The target was the tellurite resistance protein TehB from Bacillota.

Target sequence: MRLYVFSEKYDLIIAHGILQFIKKNDRDKFIKYMKANTKHSGYNVIAVFTDTIELPKDLEKHLIGIFKEEEIKSYYDDWEIEMFESYIFEDEHENGLRHSHAINKIVARKI

Starting antibody Fv, numbered sequentially along each chain: VH: EVQLVESGGGLIQPGGSLRLSCAASGFTLYHDLFSWVRQAPGKGLEWVSVIFDPPGTAYADSVKGRFTISRDNSKNTLYLQMSSLRAEDTAVYYCARGFFFFLDYWGQGTMVTVSS VL: DIQMTQSPFTLSASVGDRVTITCRASQSLLIPMNWYQQKPGKAPKLLIYANTNLKSGVPSRFSGSESGTDFTLTISSLQPEDFATYYCQQFFFSSITFGQGTKVEIK

Predicted starting complex, target first:
């Protein structure tokens, strides 16, 4: 196993549709890690599923870290929120199944 | 039906430039992540670039400063502008849709050959 | 930089064999792993997303699991159409990383 400590922080970290597939306690640790590895004036860009609408049955058991509406904002109280958006997105997945997803998307800048 | 169709590949000399296109149909580009992924002959998959919404891009270190990903939502088309091409850029270039962090739809690929 | 070590590089197997392919991630941050199948001359095709979830239409003989930084793809009973190259993949921070690939060949 290689022990690697990042020597440089990032201008931009993206977590697009990842966090809802991670256990709630582990996602809290992951978000702290993202924030710690972001340069001052750097950005985190996050999109998550929320429980605002009924979850698709084929995804329900896999979304072990689903967010509540606006919950992601609470992780960034100490940053500048440049954008926050709450919307319903309809998409066609494999097999032609159509799913509706409740999304929170946030762009936060480290002060 | 979701489709991604790449075009614009070909033979080019080192130092040359080429623009790849990826036409998307059956979905919109607005909320998804789109990536270029390449595969050199007989080699594995190598991520090249991603574009996401709100507008943002990221690049593999091997192509930073030489390649530019962009999109035209009105044409539902993704682009990869390649410049200062090198022999090691020789590969099949795939366009892929990221429904979040996984690439669930792939085009057929377009071949780029960089050779003297 | 995210590093992944995929093993084995090449695997010889017979129809009916149980096949196991492993990726080890350099980070223990519980980032989900995805798995792809690629046949010669074809684009890769998603099999499993977020460690264990089969993409619709993927046969149930395919399964995924994770333990810490170790992620596995298992084919419980190899079929003739499963001879292909398999890749693991993660999306971490601002980059996508693929494993080196595992070519599953007929014995």
């Amino acid at each position: 196993m290689r022990l690697y400590v990042f020597s440089e922080k990032y201008d931009l970290i993206i977590a697009h549709g990842i966090l809802q597939f991670i256990k709630k306690n582990d996602r809290d640790k992951f978000i702290k890690y993202m924030k710690a590895n972001t340069k001052h004036s750097g950005y985190n860009v996050i999109a998550v599923f929320t429980d605002t609408i009924e979850l698709p049955k084929d995804l329900e058991k896999h979304l072990i870290g689903i967010f509540k509406e606006e919950e992601i904002k609470s992780y960034y109280d100490d940053w500048e929120i440049e954008m926050f958006e709450s919307y319903i997105f309809e998409d066609e997945h494999e097999n032609g199944l159509r799913h509706s997803h409740a999304i929170n998307k946030i762009v936060a800048r480290k002060i | 039906e979701v489709q991604l169709v790449e075009s614009g590949g070909g033979l080019i000399q080192p130092g040359g430039s080429l623009r790849l296109s990826c036409a998307a149909s059956g979905f919109t580009l607005y909320h998804d992540l789109f990536s270029w992924v390449r595969q050199a002959p007989g080699k594995g998959l190598e991520w090249v670039s991603v574009i996401f919404d709100p507008p943002g891009t990221a690049y593999a270190d091997s192509v930073k400063g030489r390649f530019t990903i962009s999109r035209d939502n009105s044409k539902n088309t993704l682009y990869l502008q390649m410049s200062s091409l090198r022999a090691e850029d020789t590969a099949v270039y795939y366009c892929a849709r990221g429904f979040f962090f996984f690439l669930d739809y792939w085009g057929q690929g377009t071949m780029v050959t960089v050779s003297s | 930089d995210i590093q992944m070590t995929q093993s084995p590089f090449t695997l010889s197997a017979s129809v009916g064999d149980r096949v196991t392919i492993t990726c080890r991630a350099s980070q223990s941050l519980l980032i989900p792993m995805n798995w792809y199948q690629q046949k010669p001359g074809k684009a890769p095709k998603l099999l499993i997303y977020a460690n264990t979830n089969l993409k619709s239409g993927v046969p149930s003989r395919f399964s995924g699991s994770e333990s810490g930084t170790d992620f596995t793809l298992t084919i419980s009973s190899l079929q003739p159409e499963d001879f292909a190259t398999y890749y693991c993949q993660q999306f971490f921070f601002s980059s996508i990383t693929f494993g080196q690939g595992t070519k599953v060949e007929i014995k």

Every structure here was a computed model, and every binding outcome was predicted from those models rather than measured.

## Candidate 1: light 55

The first mutation was K to H at light position 55, in CDR-L2, where the lysine only grazed target E94. When it was introduced, predicted binding held steady, and the starting design remained the incumbent. The histidine also just grazed E94, which suggested a contact too marginal for the positive charge to matter.

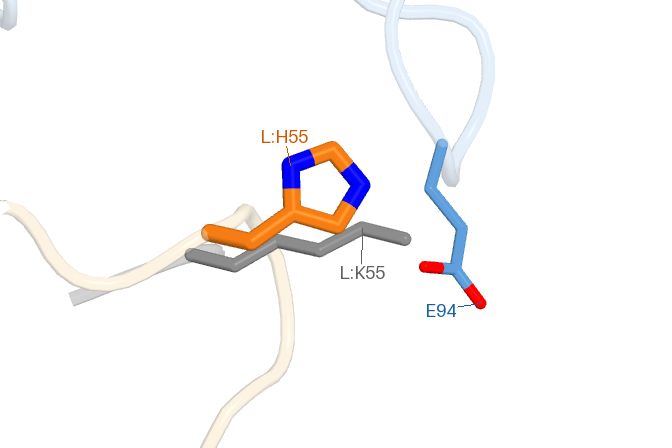
K to H at light position 55 beside target E94, with the old side chain gray, the new one orange and the target blue. Each close-up shows one of several predicted models, with close polar atoms joined by dashes; the text counts only contacts that most of the models share.

## Candidate 2: heavy 56

Next came G to L at heavy position 56, a CDR-H2 glycine with no consistent target contact. In the models, this variant seemed to bind more strongly, and it became the incumbent. The leucine brushed target V45, while heavy F52, P54 and F99 each lost some packing. Those contacts did not readily explain the gain.

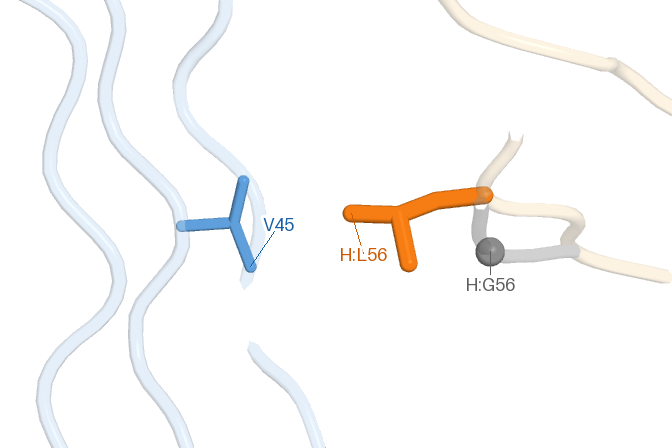
G to L at heavy position 56, with target V45.

## Candidate 3: heavy 33

Heavy L33, in CDR-H1, rested against target H16. The prediction for L to E at position 33 was a regression, and the leucine stayed. The glutamate still lay against H16 and added a hydrogen bond to it, but heavy F101 lost contact with target G17 and I18. The new bond may not have repaid the cost of partly burying a charge.

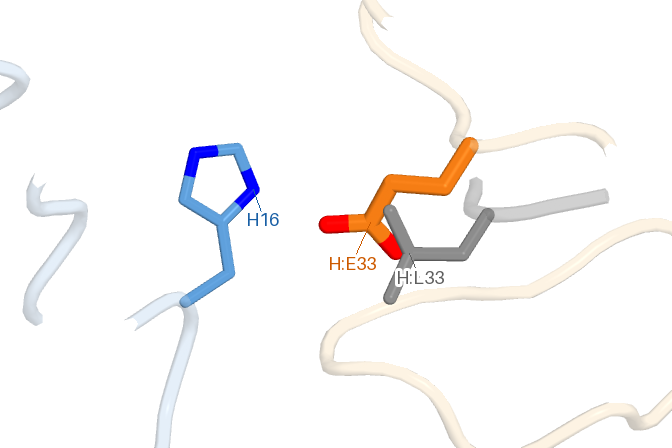
L to E at heavy position 33, with target H16.

## Candidate 4: heavy 58

Under evaluation here was A to T at heavy position 58, another CDR-H2 residue without a regular partner. The result was a tighter predicted binder, which became the incumbent. The threonine lightly touched target L12 and I14. Target H16 gained a backbone hydrogen bond with heavy H31 and packing from heavy F52, and heavy F99 returned to target F49. The benefit plausibly came from this wider settling of the loops.

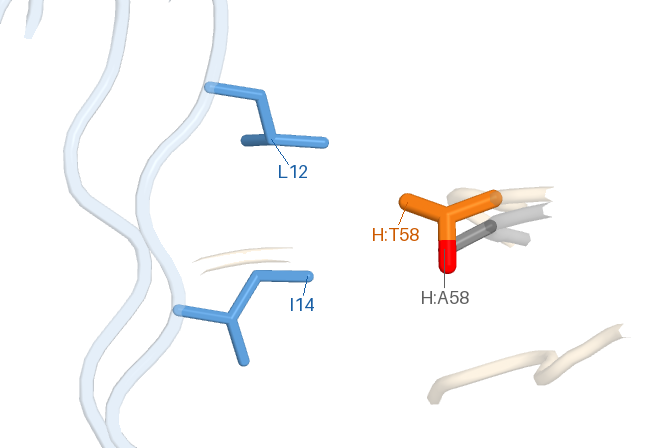
A to T at heavy position 58, with target L12 and I14.

## Candidate 5: light 92

Light F92, in CDR-L3, leaned on target F6. When F to H at position 92 was introduced, modelled binding held level, and the incumbent stayed. The histidine found no lasting partner, while heavy P54 and L56 picked up target V107 and L12, respectively. The aromatic contact was apparently dispensable, or offset by those gains.

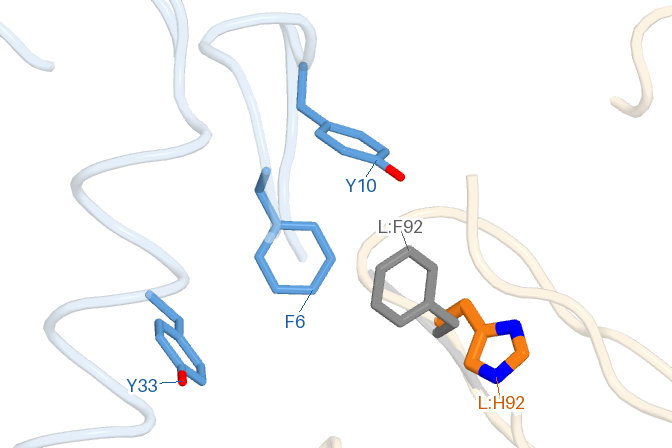
F to H at light position 92, with target F6, Y10 and Y33.

## Candidate 6: light 49, 91 and 93

This candidate combined three light mutations: Y to D at position 49, F to R at position 91 and F to K at position 93. Y49 had touched target F21, and F91 target I14. F93 had nestled among target Y10, I13, Y33, M34 and N37, its backbone hydrogen-bonded to that of I14.

The variant appeared to be a far weaker predicted binder and was dropped. It could not be placed reliably on the target. Putting charges against largely hydrophobic surfaces was the likely problem, though no single mutation could be blamed.

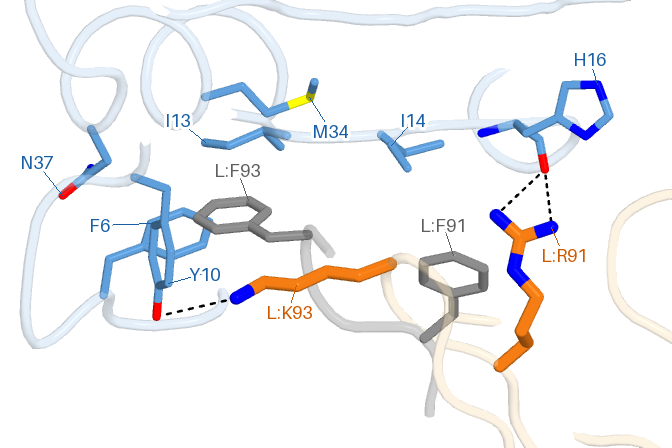
F to K at light position 93 and F to R at light position 91, with target residues including Y10, I13, I14 and N37.

## Candidate 7: light 51

The mutation was N to F at light position 51, a CDR-L2 residue with no stable contact. The computed result was a step back, so the asparagine stayed. The new ring only skimmed target F21. Target H16 gained packing from heavy F100 but lost heavy L33 and its hydrogen bonds with heavy H31 and F101. The added bulk may have shifted how the antibody sat.

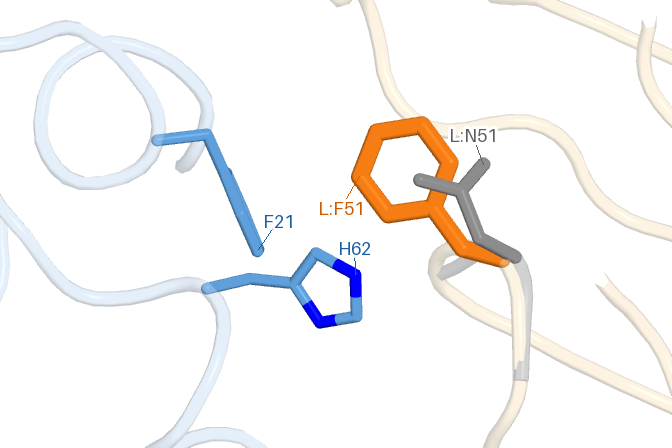
N to F at light position 51, with target F21 and H62 and the old binder superimposed on the new pose.

## Candidate 8: heavy 100

Heavy F100, in CDR-H3, lay against target G17, F21 and F49. Testing F to E at position 100 gave a binder predicted to be about as tight as the incumbent, which was retained. The glutamate kept G17 and F21, gave up F49 and hydrogen-bonded to target Q20. That bond, plus new packing of heavy F99 against target H16 and I103, may have balanced the lost ring and the contacts surrendered by heavy H31.

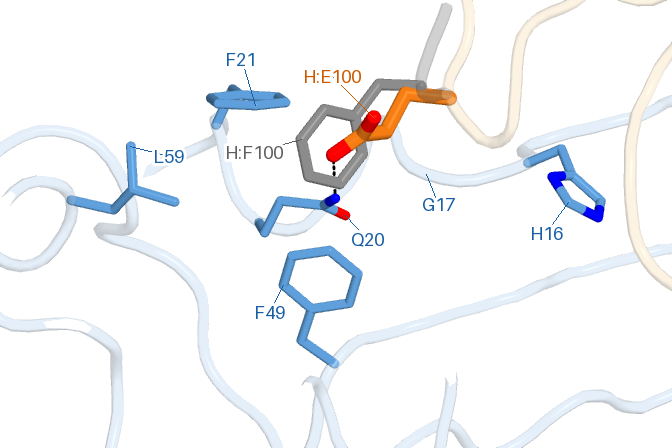
F to E at heavy position 100, with target residues including G17, Q20, F21 and F49.

## Candidate 9: heavy 102

Farther along CDR-H3, heavy F102 had no persistent contact. When F to W at position 102 went in, expected binding stayed about the same, leaving the incumbent in place. The larger ring reached target F21, but light Y49 lost its hold on that residue, so one aromatic contact seemed to replace another.

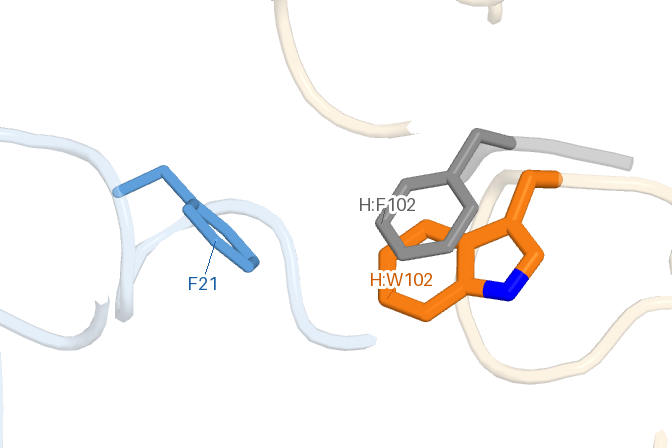
F to W at heavy position 102, with target F21.

## Candidate 10: heavy 32

This candidate carried D to Y at heavy position 32, a CDR-H1 site that had not steadily engaged the target. In the models it seemed to bind about as strongly as the incumbent, and it was not kept. The tyrosine settled against target F89, while light F93 slipped off target N37. The added packing was perhaps too modest to register.

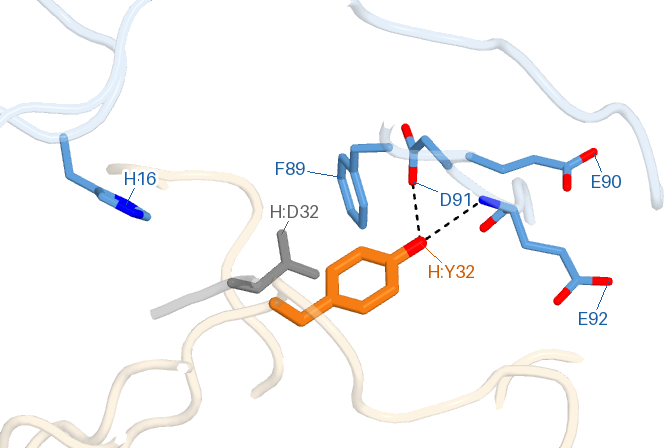
D to Y at heavy position 32, with target H16, F89, E90, D91 and E92.

## Candidate 11: heavy 52 and 97, light 92

Here F to K at heavy position 52 came with R to K at heavy position 97 and F to M at light position 92. F52 had covered target I14 and H16, R97 had formed a salt bridge with target D91, and F92 had touched target F6.

The prediction was a large regression, and the incumbent stood. No dependable binding arrangement emerged. A lysine beside hydrophobic I14 was a plausible culprit, but none of these mutations was tested alone.

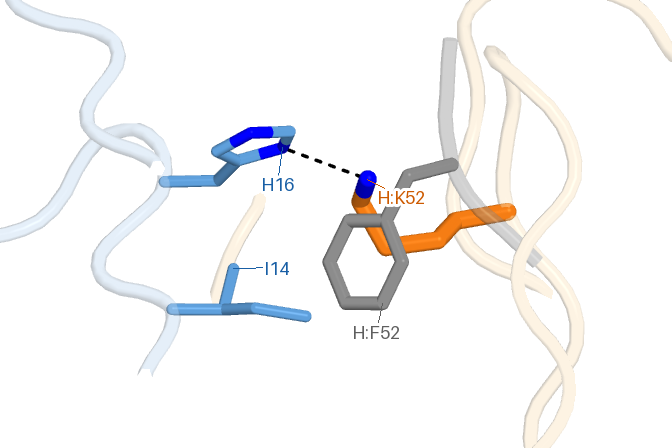
F to K at heavy position 52, with target I14 and H16.

## Candidate 12: heavy 100, light 92 and 93

This time F to E at heavy position 100 and F to H at light position 92 were joined by F to Y at light position 93. F100 had contacted target G17, F21 and F49, and F92 target F6. F93 had sat among target Y10, I13, Y33, M34 and N37, backbone-bonded to I14.

The resulting binder was predicted to be tighter and became the incumbent. Light Y93 lost target Y33 but kept the other contacts and added a hydrogen bond to N37. Light H92 grazed target Y10, and heavy E100 held target G17 and F21 despite lying near the like-charged D91. Heavy F99 gained target H16 and I103. Since the first two mutations had each been neutral alone, the tyrosine hydroxyl was an appealing explanation, though a combined effect remained possible.

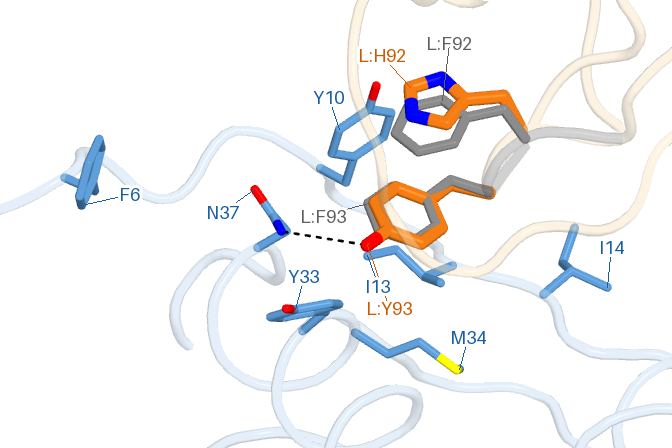
F to Y at light position 93 and F to H at light position 92, with target residues including F6, Y10, Y33 and N37.

## Candidate 13: heavy 33 and 54, light 93

The mutations were L to F at heavy position 33, P to V at heavy position 54 and Y to F at light position 93. L33 had rested on target H16, P54 had skimmed target M83, and Y93 had hydrogen-bonded to target N37.

When they were introduced, predicted binding declined, and the incumbent was kept. Heavy F33 still met H16, and heavy V54 brushed target K105. Light F93 regained target Y33 but lost M34 and N37. That fitted a useful role for the hydroxyl, but the heavy mutations could also have contributed, as heavy D53 and F99 both lost backbone hydrogen bonds.

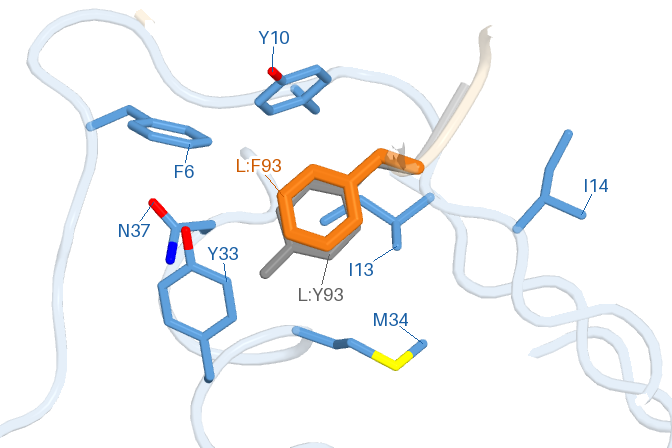
Y to F at light position 93, with target residues including Y33, M34 and N37.

## Candidate 14: light 49

Light Y49, a framework residue, lay against target F21. The variant with Y to R at position 49 seemed to bind far less strongly in the models and was discarded. The arginine left F21 and only grazed target L59, D91 and H93, and the salt bridges from heavy D53 to target K105 and heavy R97 to target D91 disappeared. A flexible, charged side chain was probably a poor substitute for a ring beside F21.

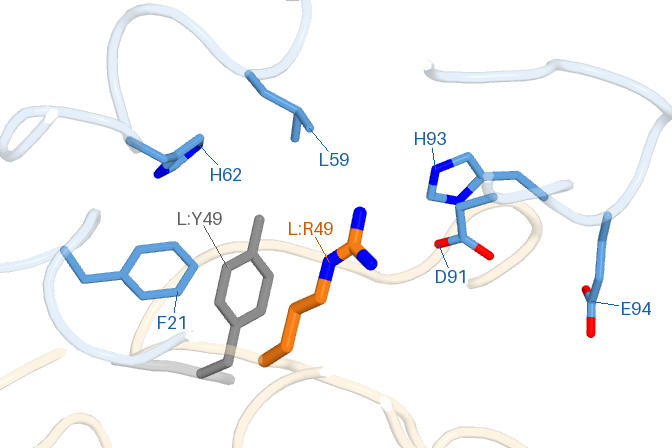
Y to R at light position 49, with target residues including F21, L59, D91 and H93.

## Candidate 15: heavy 52

Heavy F52 now pressed against target I14. For F to T at position 52, the prediction showed essentially no change, and the incumbent stayed. The threonine kept I14 and heavy T58 gained target L12, suggesting that a ring was unnecessary here. Both salt bridges lost in candidate 14 vanished here too, so their loss alone was unlikely to explain that earlier drop.

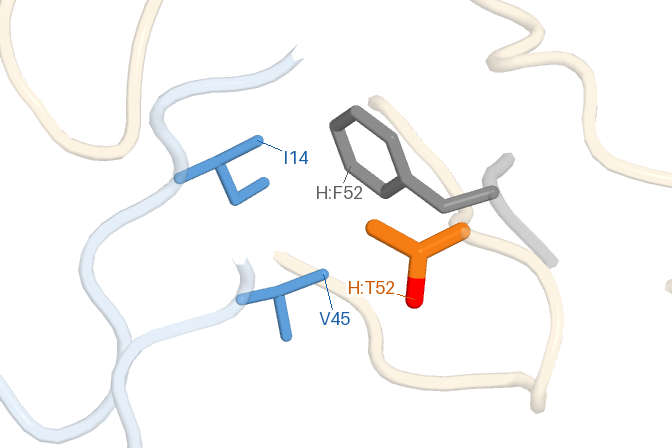
F to T at heavy position 52, with target I14 and V45.

## What the predictions favored

Candidate 12 was the best overall, with a confidently modelled interface and far better predicted binding than the start. Its heavy chain carried G to L at position 56, A to T at position 58 and F to E at position 100. Its light chain carried F to H at position 92 and F to Y at position 93.

Final sequence: VH: EVQLVESGGGLIQPGGSLRLSCAASGFTLYHDLFSWVRQAPGKGLEWVSVIFDPPLTTYADSVKGRFTISRDNSKNTLYLQMSSLRAEDTAVYYCARGFEFFLDYWGQGTMVTVSS VL: DIQMTQSPFTLSASVGDRVTITCRASQSLLIPMNWYQQKPGKAPKLLIYANTNLKSGVPSRFSGSESGTDFTLTISSLQPEDFATYYCQQFHYSSITFGQGTKVEIK

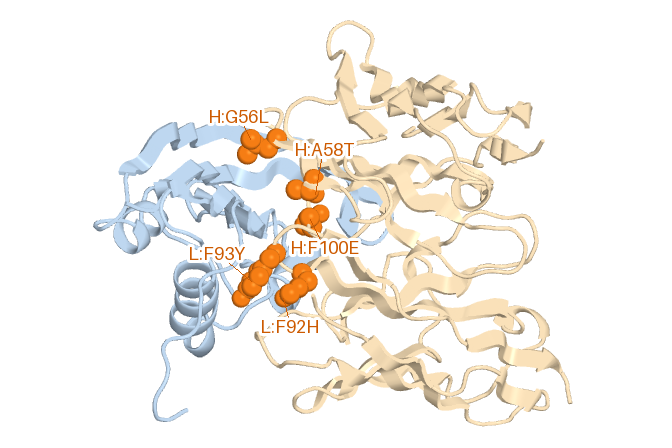
The final complex, with the target pale blue, the binder pale orange and side chains that differ from the start as orange spheres.

The predictions favored aromatic side chains on TehB's hydrophobic patches: light Y49 and heavy F101 at target F21, and light F91 at target I14. Tyrosine appeared to suit light 93, where it combined packing with a hydrogen bond to target N37. Around target H16, the favored design had nonpolar heavy L33 and backbone hydrogen bonds involving heavy F99 and F101. Leucine at heavy 56 and threonine at heavy 58 helped despite little direct contact.

Heavy 52, heavy 100 and light 92 tolerated some polar replacements, while larger rings at heavy 32 and 102 brought no predicted gain. The models argued against glutamate at heavy 33, a bulky ring at light 51 and, above all, arginine at light 49 or several charges at once in place of the light chain's contacting aromatics.